# Substitutions in a nanobody against a bacterial lipoprotein-sorting protein

The target was a bacterial outer membrane lipoprotein-sorting protein.

Target sequence: MGASNEFIEEYNSVRLNDEKKEGRACYKLELTRKPESSAGYSRLVVWVDKEYLVPLMIDYYHDDDPELWEKQLILSEIQLIDGIYTPMKVVMYNKLDATHTSMEITDITYEVDLPDDLFTEMGMQK

Starting nanobody, numbered sequentially along the chain: QVQLVESGGGSVQPGESLRLSCQASGRNIRLFDMAWYRQAPGKQRELVARISLDGDTKYGDSAWGRFTISRDNTRNTVYLQMTSLNVEDTAVYYCNGENPAVIRGGSLASYWGRGTQVTVSS

This is the structural model for those sequences.
């Protein structure tokens, strides 16, 4: 049965007011873990580039406390590789201990399949 | 599309060790947060161990001190080394991955394997 390729929607989403990040227009989404989900973060805030349809920034909130900002992922240096917009630099900040990890991705092509309905009006705006 | 396939489960006696593997295919897991969960019959699925894309690890209470999660991004594989197993560790163990670069249905992509059975009996 399809368990080995199972995709599960672990979060409910609400669209917040749009914002700019690094001069780029973004959708802003708030993802709240579903009651039945065992996903590792209670809440995420995601900024999705409107032109490229990839995340540029994600704030992660602690498993046990949706007000505790734990980590921030920043994706940058977007390049078009094999028809797919690909972040070539990724930085994860740990807000609890004020550390970070940077990775440069020069030889990896992402495959991103974003369904059209992701960007239809789904949440309360303004 | 990402597929996760667990292996290495089996039957062992209390005090023994097992190493589980989770082979990913379809995409490189370098930017995934990866995890192992388990579910015993009649119980809720619970976290065993998580390893973030930055290498940060977190362990569930039942696994602390006995299990070690690790990842090998060049082999696209995540491991769970289990030691000092006891009968309460009997469960189906599931590999999980979350990909922040994919948002689908208004949610982050989360992928689950089919699980591998671990049975600890005397």
């Amino acid at each position: 049965m399809g368990a080995s390729n199972e995709f599960i929607e672990e979060y409910n989403s609400v669209r917040l007011n749009d914002e700019k990040k690094e001069g780029r227009a973004c959708y802003k989404l708030e993802l709240t873990r579903k009651p039945e989900s065992s996903a590792g973060y209670s809440r995420l805030v995601v900024w999705v580039d409107k032109e490229y349809l990839v995340p540029l920034m994600i704030d992660y909130y602690h498993d046990d406390d949706p007000e505790l900002w734990e980590k921030q992922l920043i994706l940058s240096e977007i390049q078009l590789i094999d028809g797919i917009y690909t972040p070539m630099k990724v930085v994860m900040y740990n807000k609890l201990d004020a550390t970070h990890t940077s990775m440069e991705i020069t030889d990896i092509t992402y495959e991103v399949d974003l369904p059209d309905d992701l960007f239809t009006e789904m949440g309360m705006q303004k | 599309q990402v597929q996760l396939v667990e292996s290495g489960g089996g039957s062992v006696q209390p005090g023994e060790s097992l190493r589980l593997s989770c082979q990913a295919s379809g995409r490189n897991i370098r930017l995934f947060d990866m995890a192992w969960y388990r579910q015993a019959p009649g119980k809720q699925r619970e976290l065993v161990a998580r390893i973030s894309l930055d290498g940060d690890t977190k362990y569930g209470d039942s696994a602390w001190g006995r299990f070690t999660i690790s990842r090998d991004n060049t082999r696209n594989t995540v491991y769970l080394q289990m030691t000092s197993l006891n009968v309460e560790d009997t469960a189906v163990y599931y590999c999980n991955g979350e990909n922040p670069a994919v948002i689908r249905g208004g949610s982050l992509a989360s992928y689950w394997g089919r699980g591998t059975q671990v049975t600890v009996s005397s």

All structures and binding outcomes here were predicted from models of the complex, and none was measured.

## 1. G105->E

The CDR3 substitution G105->E scored level with the starting design, which remained the reference. Glycine had only grazed the target, whereas glutamate placed a negative charge near target E9. The pose shifted, trading hydrogen bonds to target K71 and Y11 for packing against target P87 and V48, changes that may have offset each other.

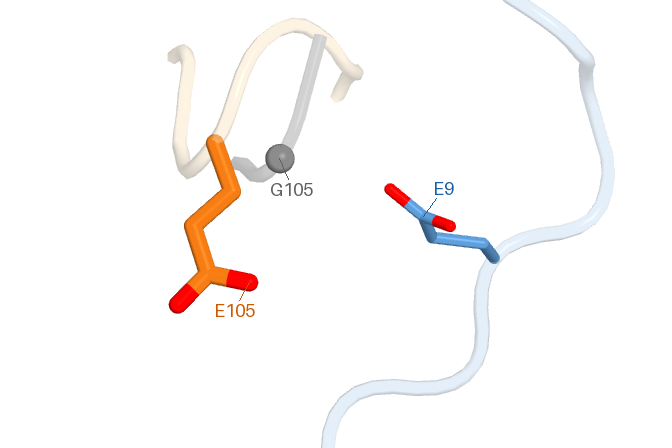
G105->E beside target E9, with the old side chain gray, the new one orange and target residues blue. Throughout, dashed lines are the polar contacts of just the one model drawn; the text follows the consensus of the predictions, so the two can differ.

## 2. R30->V

With R30->V in CDR1, the mutant scored above the reference and replaced it. Arginine had brushed target M103 and E104, while valine packed against target I105. As the pose adjusted, binder S107 lost contacts, but other CDR3 residues reached target V48, I58 and P87. A compact hydrophobic side chain probably suited the isoleucine better than a long, charged one.

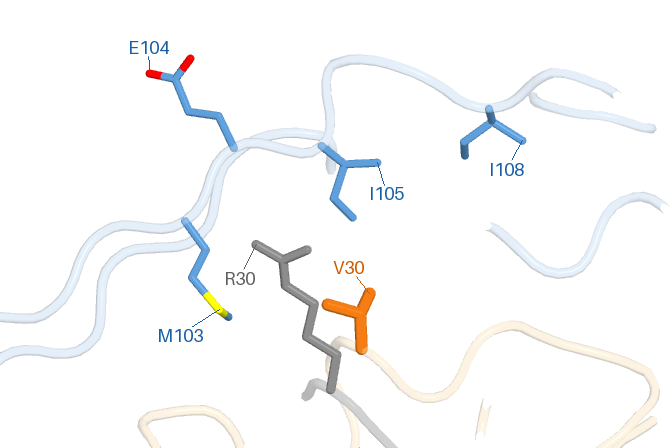
R30->V with target M103, E104, I105 and I108.

## 3. L53->T + A101->G

L53->T + A101->G scored below the reference. In CDR2, leucine had contacted target L73, M92 and M103, of which threonine kept only M103. In CDR3, glycine gave up alanine's packing against target P87. Both substitutions removed nonpolar surface, so either could have caused the decline.

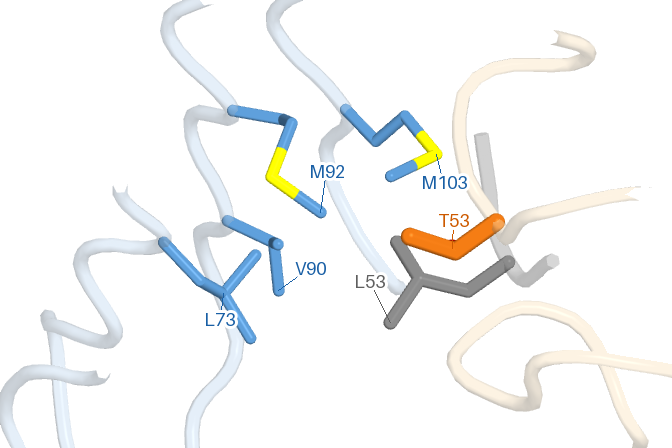
L53->T among target L73, V90, M92 and M103.

## 4. R27->I + D54->P

The pair R27->I + D54->P fell far below the reference. Proline in CDR2 still lay against target M92 and T101 but could not replace aspartate's salt bridge to target K71. Position 27 in CDR1 went from marginal contact to nothing steady. The pose moved, and binder L31 and L53 lost packing. The missing salt bridge was a plausible cause, although it was not tested separately.

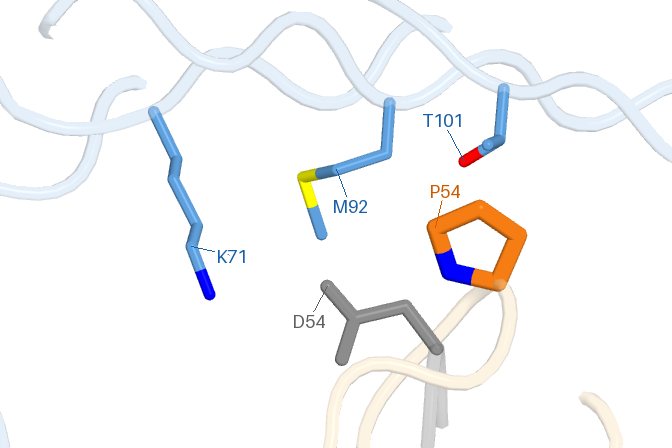
D54->P with target K71, M92 and T101.

## 5. G105->E

Made in the reference carrying V30, G105->E scored below it. Glycine had no stable contact here; glutamate leaned against target F7, while binder L108 lost target I58. These contacts did not clearly explain the drop. The same substitution had been neutral in the starting design, so its effect appeared to depend on the background.

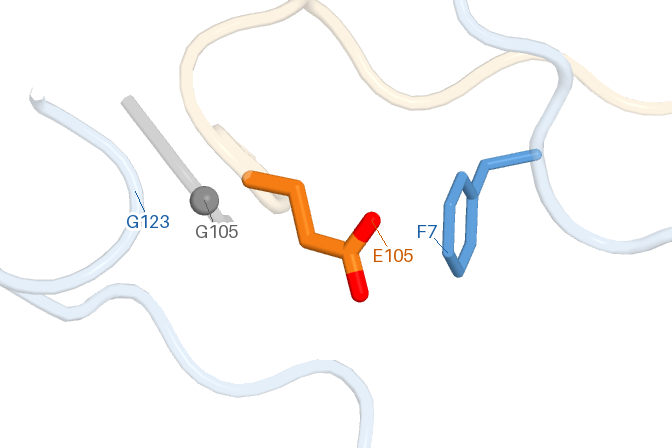
G105->E with target F7 and G123.

## 6. P100->Q + G105->E

P100->Q + G105->E, both in CDR3, scored above the reference, and both were carried forward. Proline had packed against target L73, whereas glutamine formed a hydrogen bond to target Y60. Binder E105 made no steady contact, and some hydrophobic packing was lost elsewhere. Since G105->E alone had hurt the same reference, the gain most likely came from glutamine, at least in this pairing.

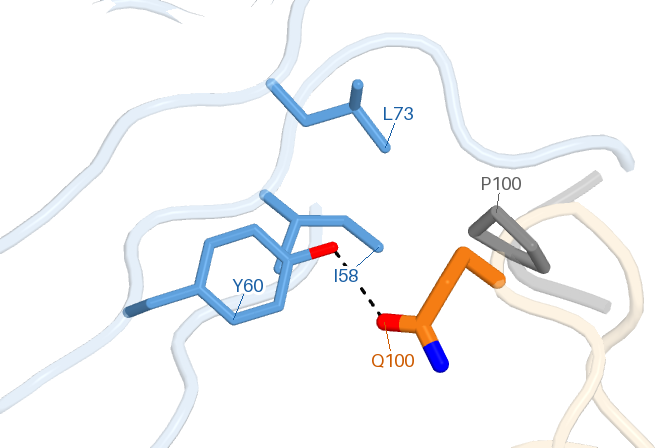
P100->Q near target I58, Y60 and L73.

## 7. S107->M + A109->D

The CDR3 mutant S107->M + A109->D scored about the same as the reference and was not kept. Serine had skimmed target Y11 and L31; methionine packed against both, as well as target N12 and S13. Position 109 had no steady contact before or after. Binder G26 lost its backbone hydrogen bond to target E111, perhaps canceling the added packing.

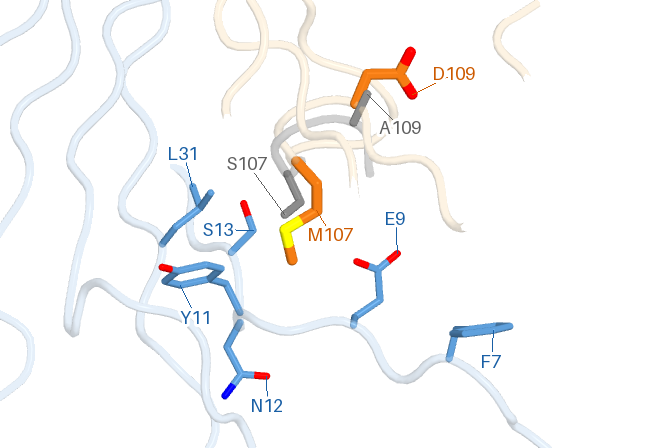
S107->M + A109->D with target F7, E9, Y11, N12, S13 and L31.

## 8. I103->T + L108->W

Combining I103->T + L108->W in CDR3 put the mutant far below the reference. Threonine lost isoleucine's contact with target P55. Tryptophan reached target L31, V46 and I58, where leucine had met target L44. The pose shifted and CDR1 lost packing, including that of V30. Added polarity at 103, added bulk at 108, or both may have been responsible.

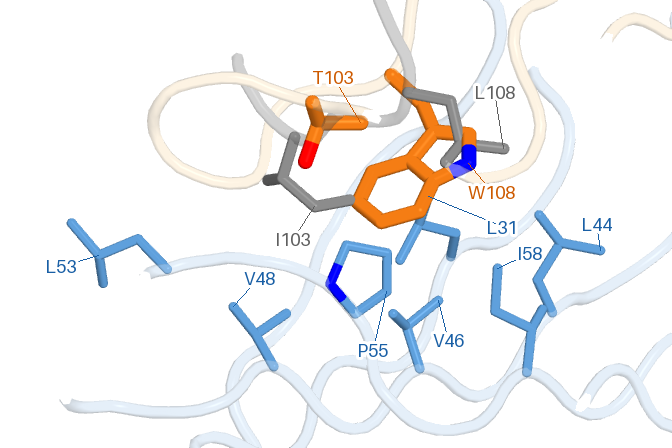
I103->T + L108->W among target L31, L44, V46, P55 and I58.

## 9. A101->I + I103->M

A101->I + I103->M scored below the reference. Isoleucine at 101 kept target P87 and added target L75, while position 103 switched from target P55 to target L31. The binder moved, losing CDR1 contacts with target E111 and I84. The reshaped CDR3 may have fitted only at the expense of CDR1.

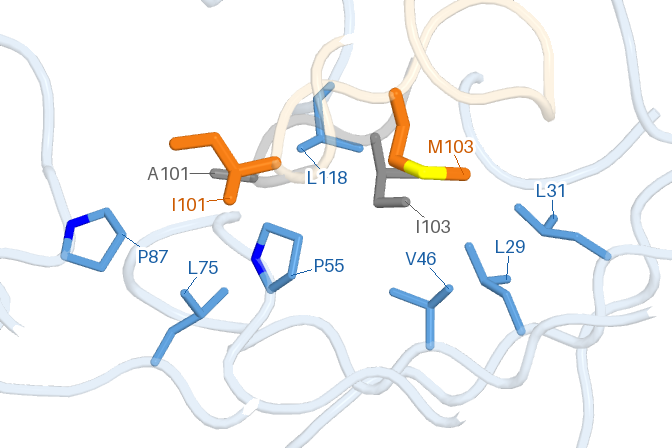
A101->I + I103->M with target L31, P55, L75 and P87.

## 10. N28->L + L108->I

With N28->L + L108->I, the mutant scored on a par with the reference, which stayed in place. In CDR1, leucine rested against target I108 as asparagine had. In CDR3, isoleucine retained target L44 and added target L31. Binder E98 also came near the like-charged target E10, possibly offsetting that gain.

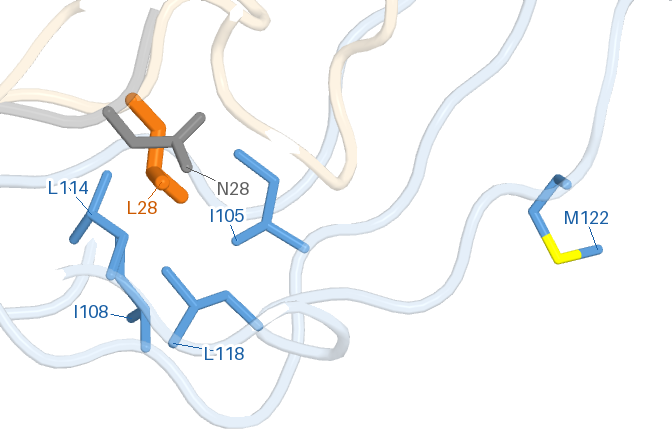
N28->L near target I105, I108, L114, L118 and M122.

## 11. Q100->Y

Q100->Y scored far below the reference. Tyrosine packed against target I58 and Y60, but glutamine's hydrogen bond to Y60 disappeared. The pose changed, drawing binder E98 near target E10. Aromatic packing apparently did not make up for the polar contact at this CDR3 position.

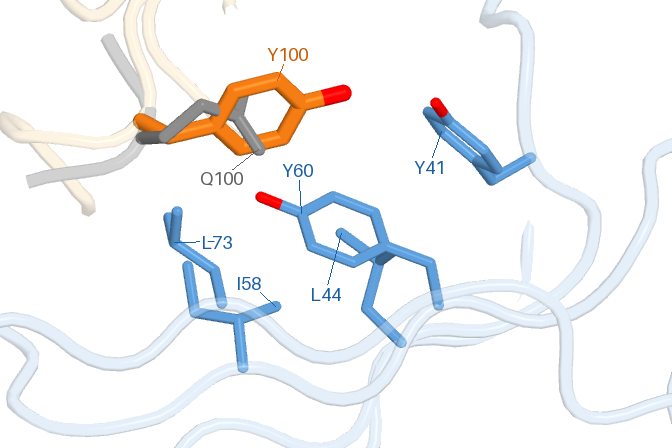
Q100->Y among target Y41, L44, I58, Y60 and L73.

## 12. Q100->F + A101->I

The neighboring substitutions Q100->F + A101->I landed far below the reference. Phenylalanine lost the hydrogen bond to target Y60 and found no stable partner. Position 101 left target P87 and only grazed target P55, from which binder I103 was displaced in the shifted pose. Here, larger hydrophobic side chains made less contact.

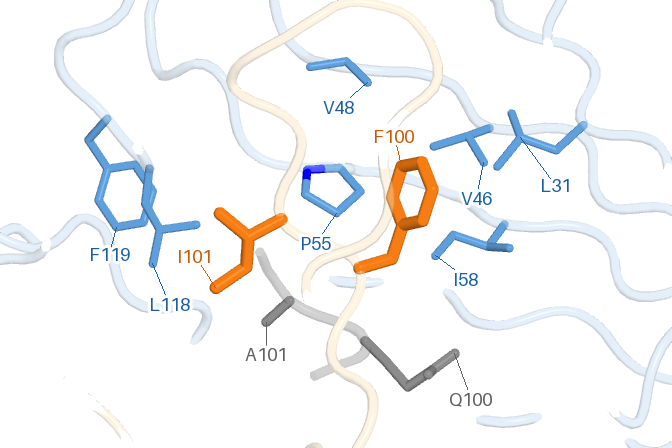
Q100->F + A101->I near target V46, V48, P55 and I58, with the old binder laid onto the new pose.

## 13. S52->G + E98->N

S52->G + E98->N scored even with the reference and was left behind. Serine in CDR2 had lightly touched target Y41 and K71, as glutamate in CDR3 had target Y11. Neither replacement made a lasting contact, suggesting that these side chains contributed little in this pose.

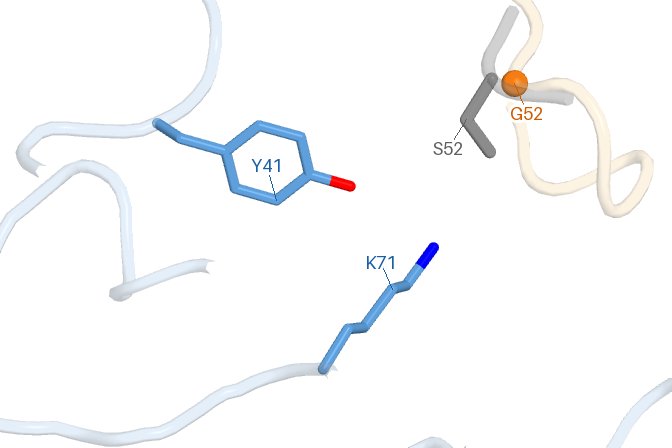
S52->G beside target Y41 and K71.

## 14. Q100->M

The single substitution Q100->M scored far below the reference. Methionine packed against target Y41 and Y60, and the hydrogen bond to Y60 now came from the binder's backbone. The pose shifted, and CDR1 lost contacts with target E111, I84 and I105. Although similar in size, methionine seemed unable to hold the arrangement that glutamine's polar tip supported.

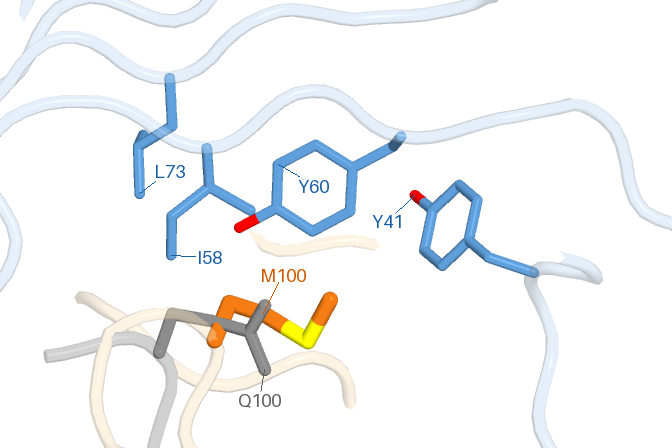
Q100->M with target Y41, I58, Y60 and L73.

## 15. I103->E

I103->E took the mutant far below the reference. Isoleucine in CDR3 had packed against target P55, but the mutant could not be placed reliably, so its contacts were unknown. A likely reason was the cost of burying a charge in a hydrophobic part of the target.

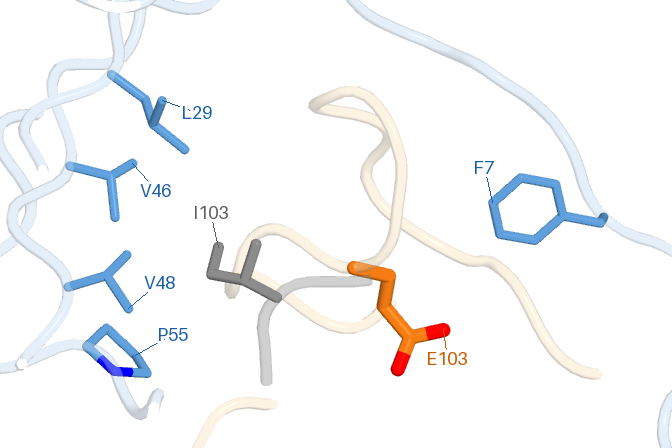
The site of I103->E with target F7, L29, V46, V48 and P55.

## 16. Q100->R

Q100->R scored below the reference. Arginine kept a hydrogen bond to target Y60 and added packing against target I58, Y60 and L73 in an altered pose. Its side-chain hydrogen bond may explain why it lost less than tyrosine or methionine, while its length or charge may have fitted less well than glutamine.

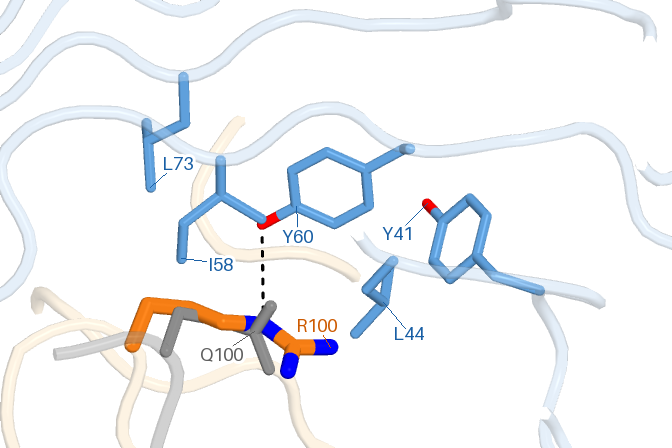
Q100->R among target Y41, L44, I58, Y60 and L73.

## 17. R27->G + R50->F

R27->G + R50->F scored above the reference and became the new one. In CDR2, arginine had contacted target A39 and G40 and bonded to the backbone of target S38; phenylalanine instead packed against target Y41. The pose shifted, bringing framework L47 to target S38 and binder K58 to target G40. Glycine in CDR1 gave up packing against target I84 and Y110. A better fit to the target's 38–41 loop was plausible, but neither substitution was tested alone.

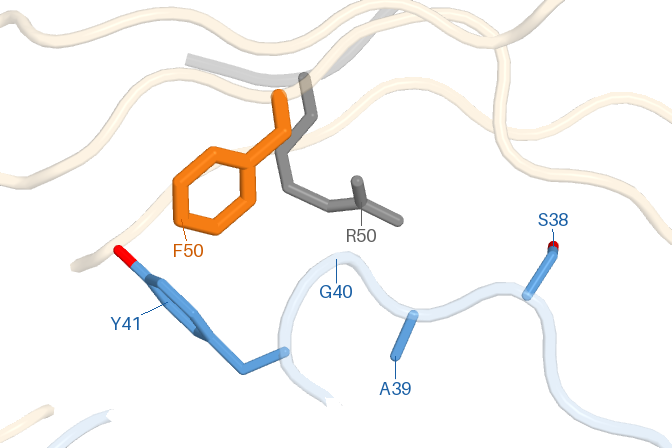
R50->F beside target S38, A39, G40 and Y41.

## 18. F50->K + G106->P

The mutant F50->K + G106->P scored far below the reference and yielded no trustworthy pose. Lysine removed the ring that had met target Y41. Proline replaced a CDR3 glycine whose backbone had bonded to target S13, and may have distorted the loop. Either could have caused the fall.

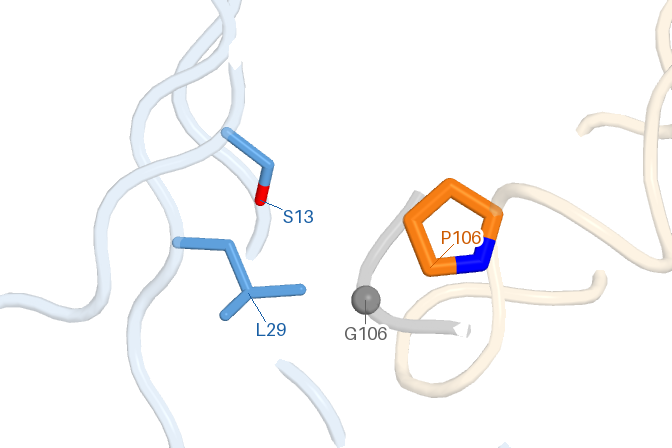
G106->P near target S13 and L29, with the mutant laid onto the earlier design's pose.

## The resulting design

The best design came from mutant 17 and carried R27->G + R30->V + R50->F + P100->Q + G105->E. Its predicted binding scored far above that of the starting nanobody, and its interface was modeled with confidence.

Final sequence: QVQLVESGGGSVQPGESLRLSCQASGGNIVLFDMAWYRQAPGKQRELVAFISLDGDTKYGDSAWGRFTISRDNTRNTVYLQMTSLNVEDTAVYYCNGENQAVIREGSLASYWGRGTQVTVSS

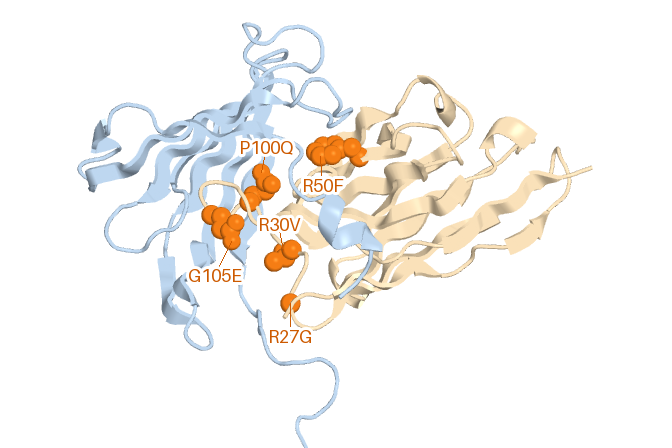
The final complex, with the target pale blue, the binder pale orange and side chains that differ from the start as orange spheres.

## What the predictions favored

In CDR3, the predictions favored glutamine at 100, hydrogen-bonded to target Y60, with modest hydrophobic side chains nearby. Binder A101 met target P87, binder I103 met target L29, V48 and P55, and binder L108 met target L31 and I58. Isoleucine also appeared tolerable at 108. Glycine at 106 supplied a backbone hydrogen bond to target S13.

In CDR1, valine was preferred at 30, joining binder L31 against target I105. In CDR2, the favored design placed F50 against target Y41 and L53 against target L73. Binder D54 and D56 formed salt bridges with target K71, as binder K58 did with target E70. Framework L47 and W112 extended the interface to target S38 and to target F7, I8 and E10, respectively.

The clearest things to avoid were glutamate at 103 and tyrosine, methionine or arginine at 100. Paired substitutions argued less certainly against trimming 53, resizing 101, tryptophan at 108, lysine at 50, and proline at 54 or 106. Extra packing by one side chain often failed to improve predicted binding when contacts elsewhere were lost.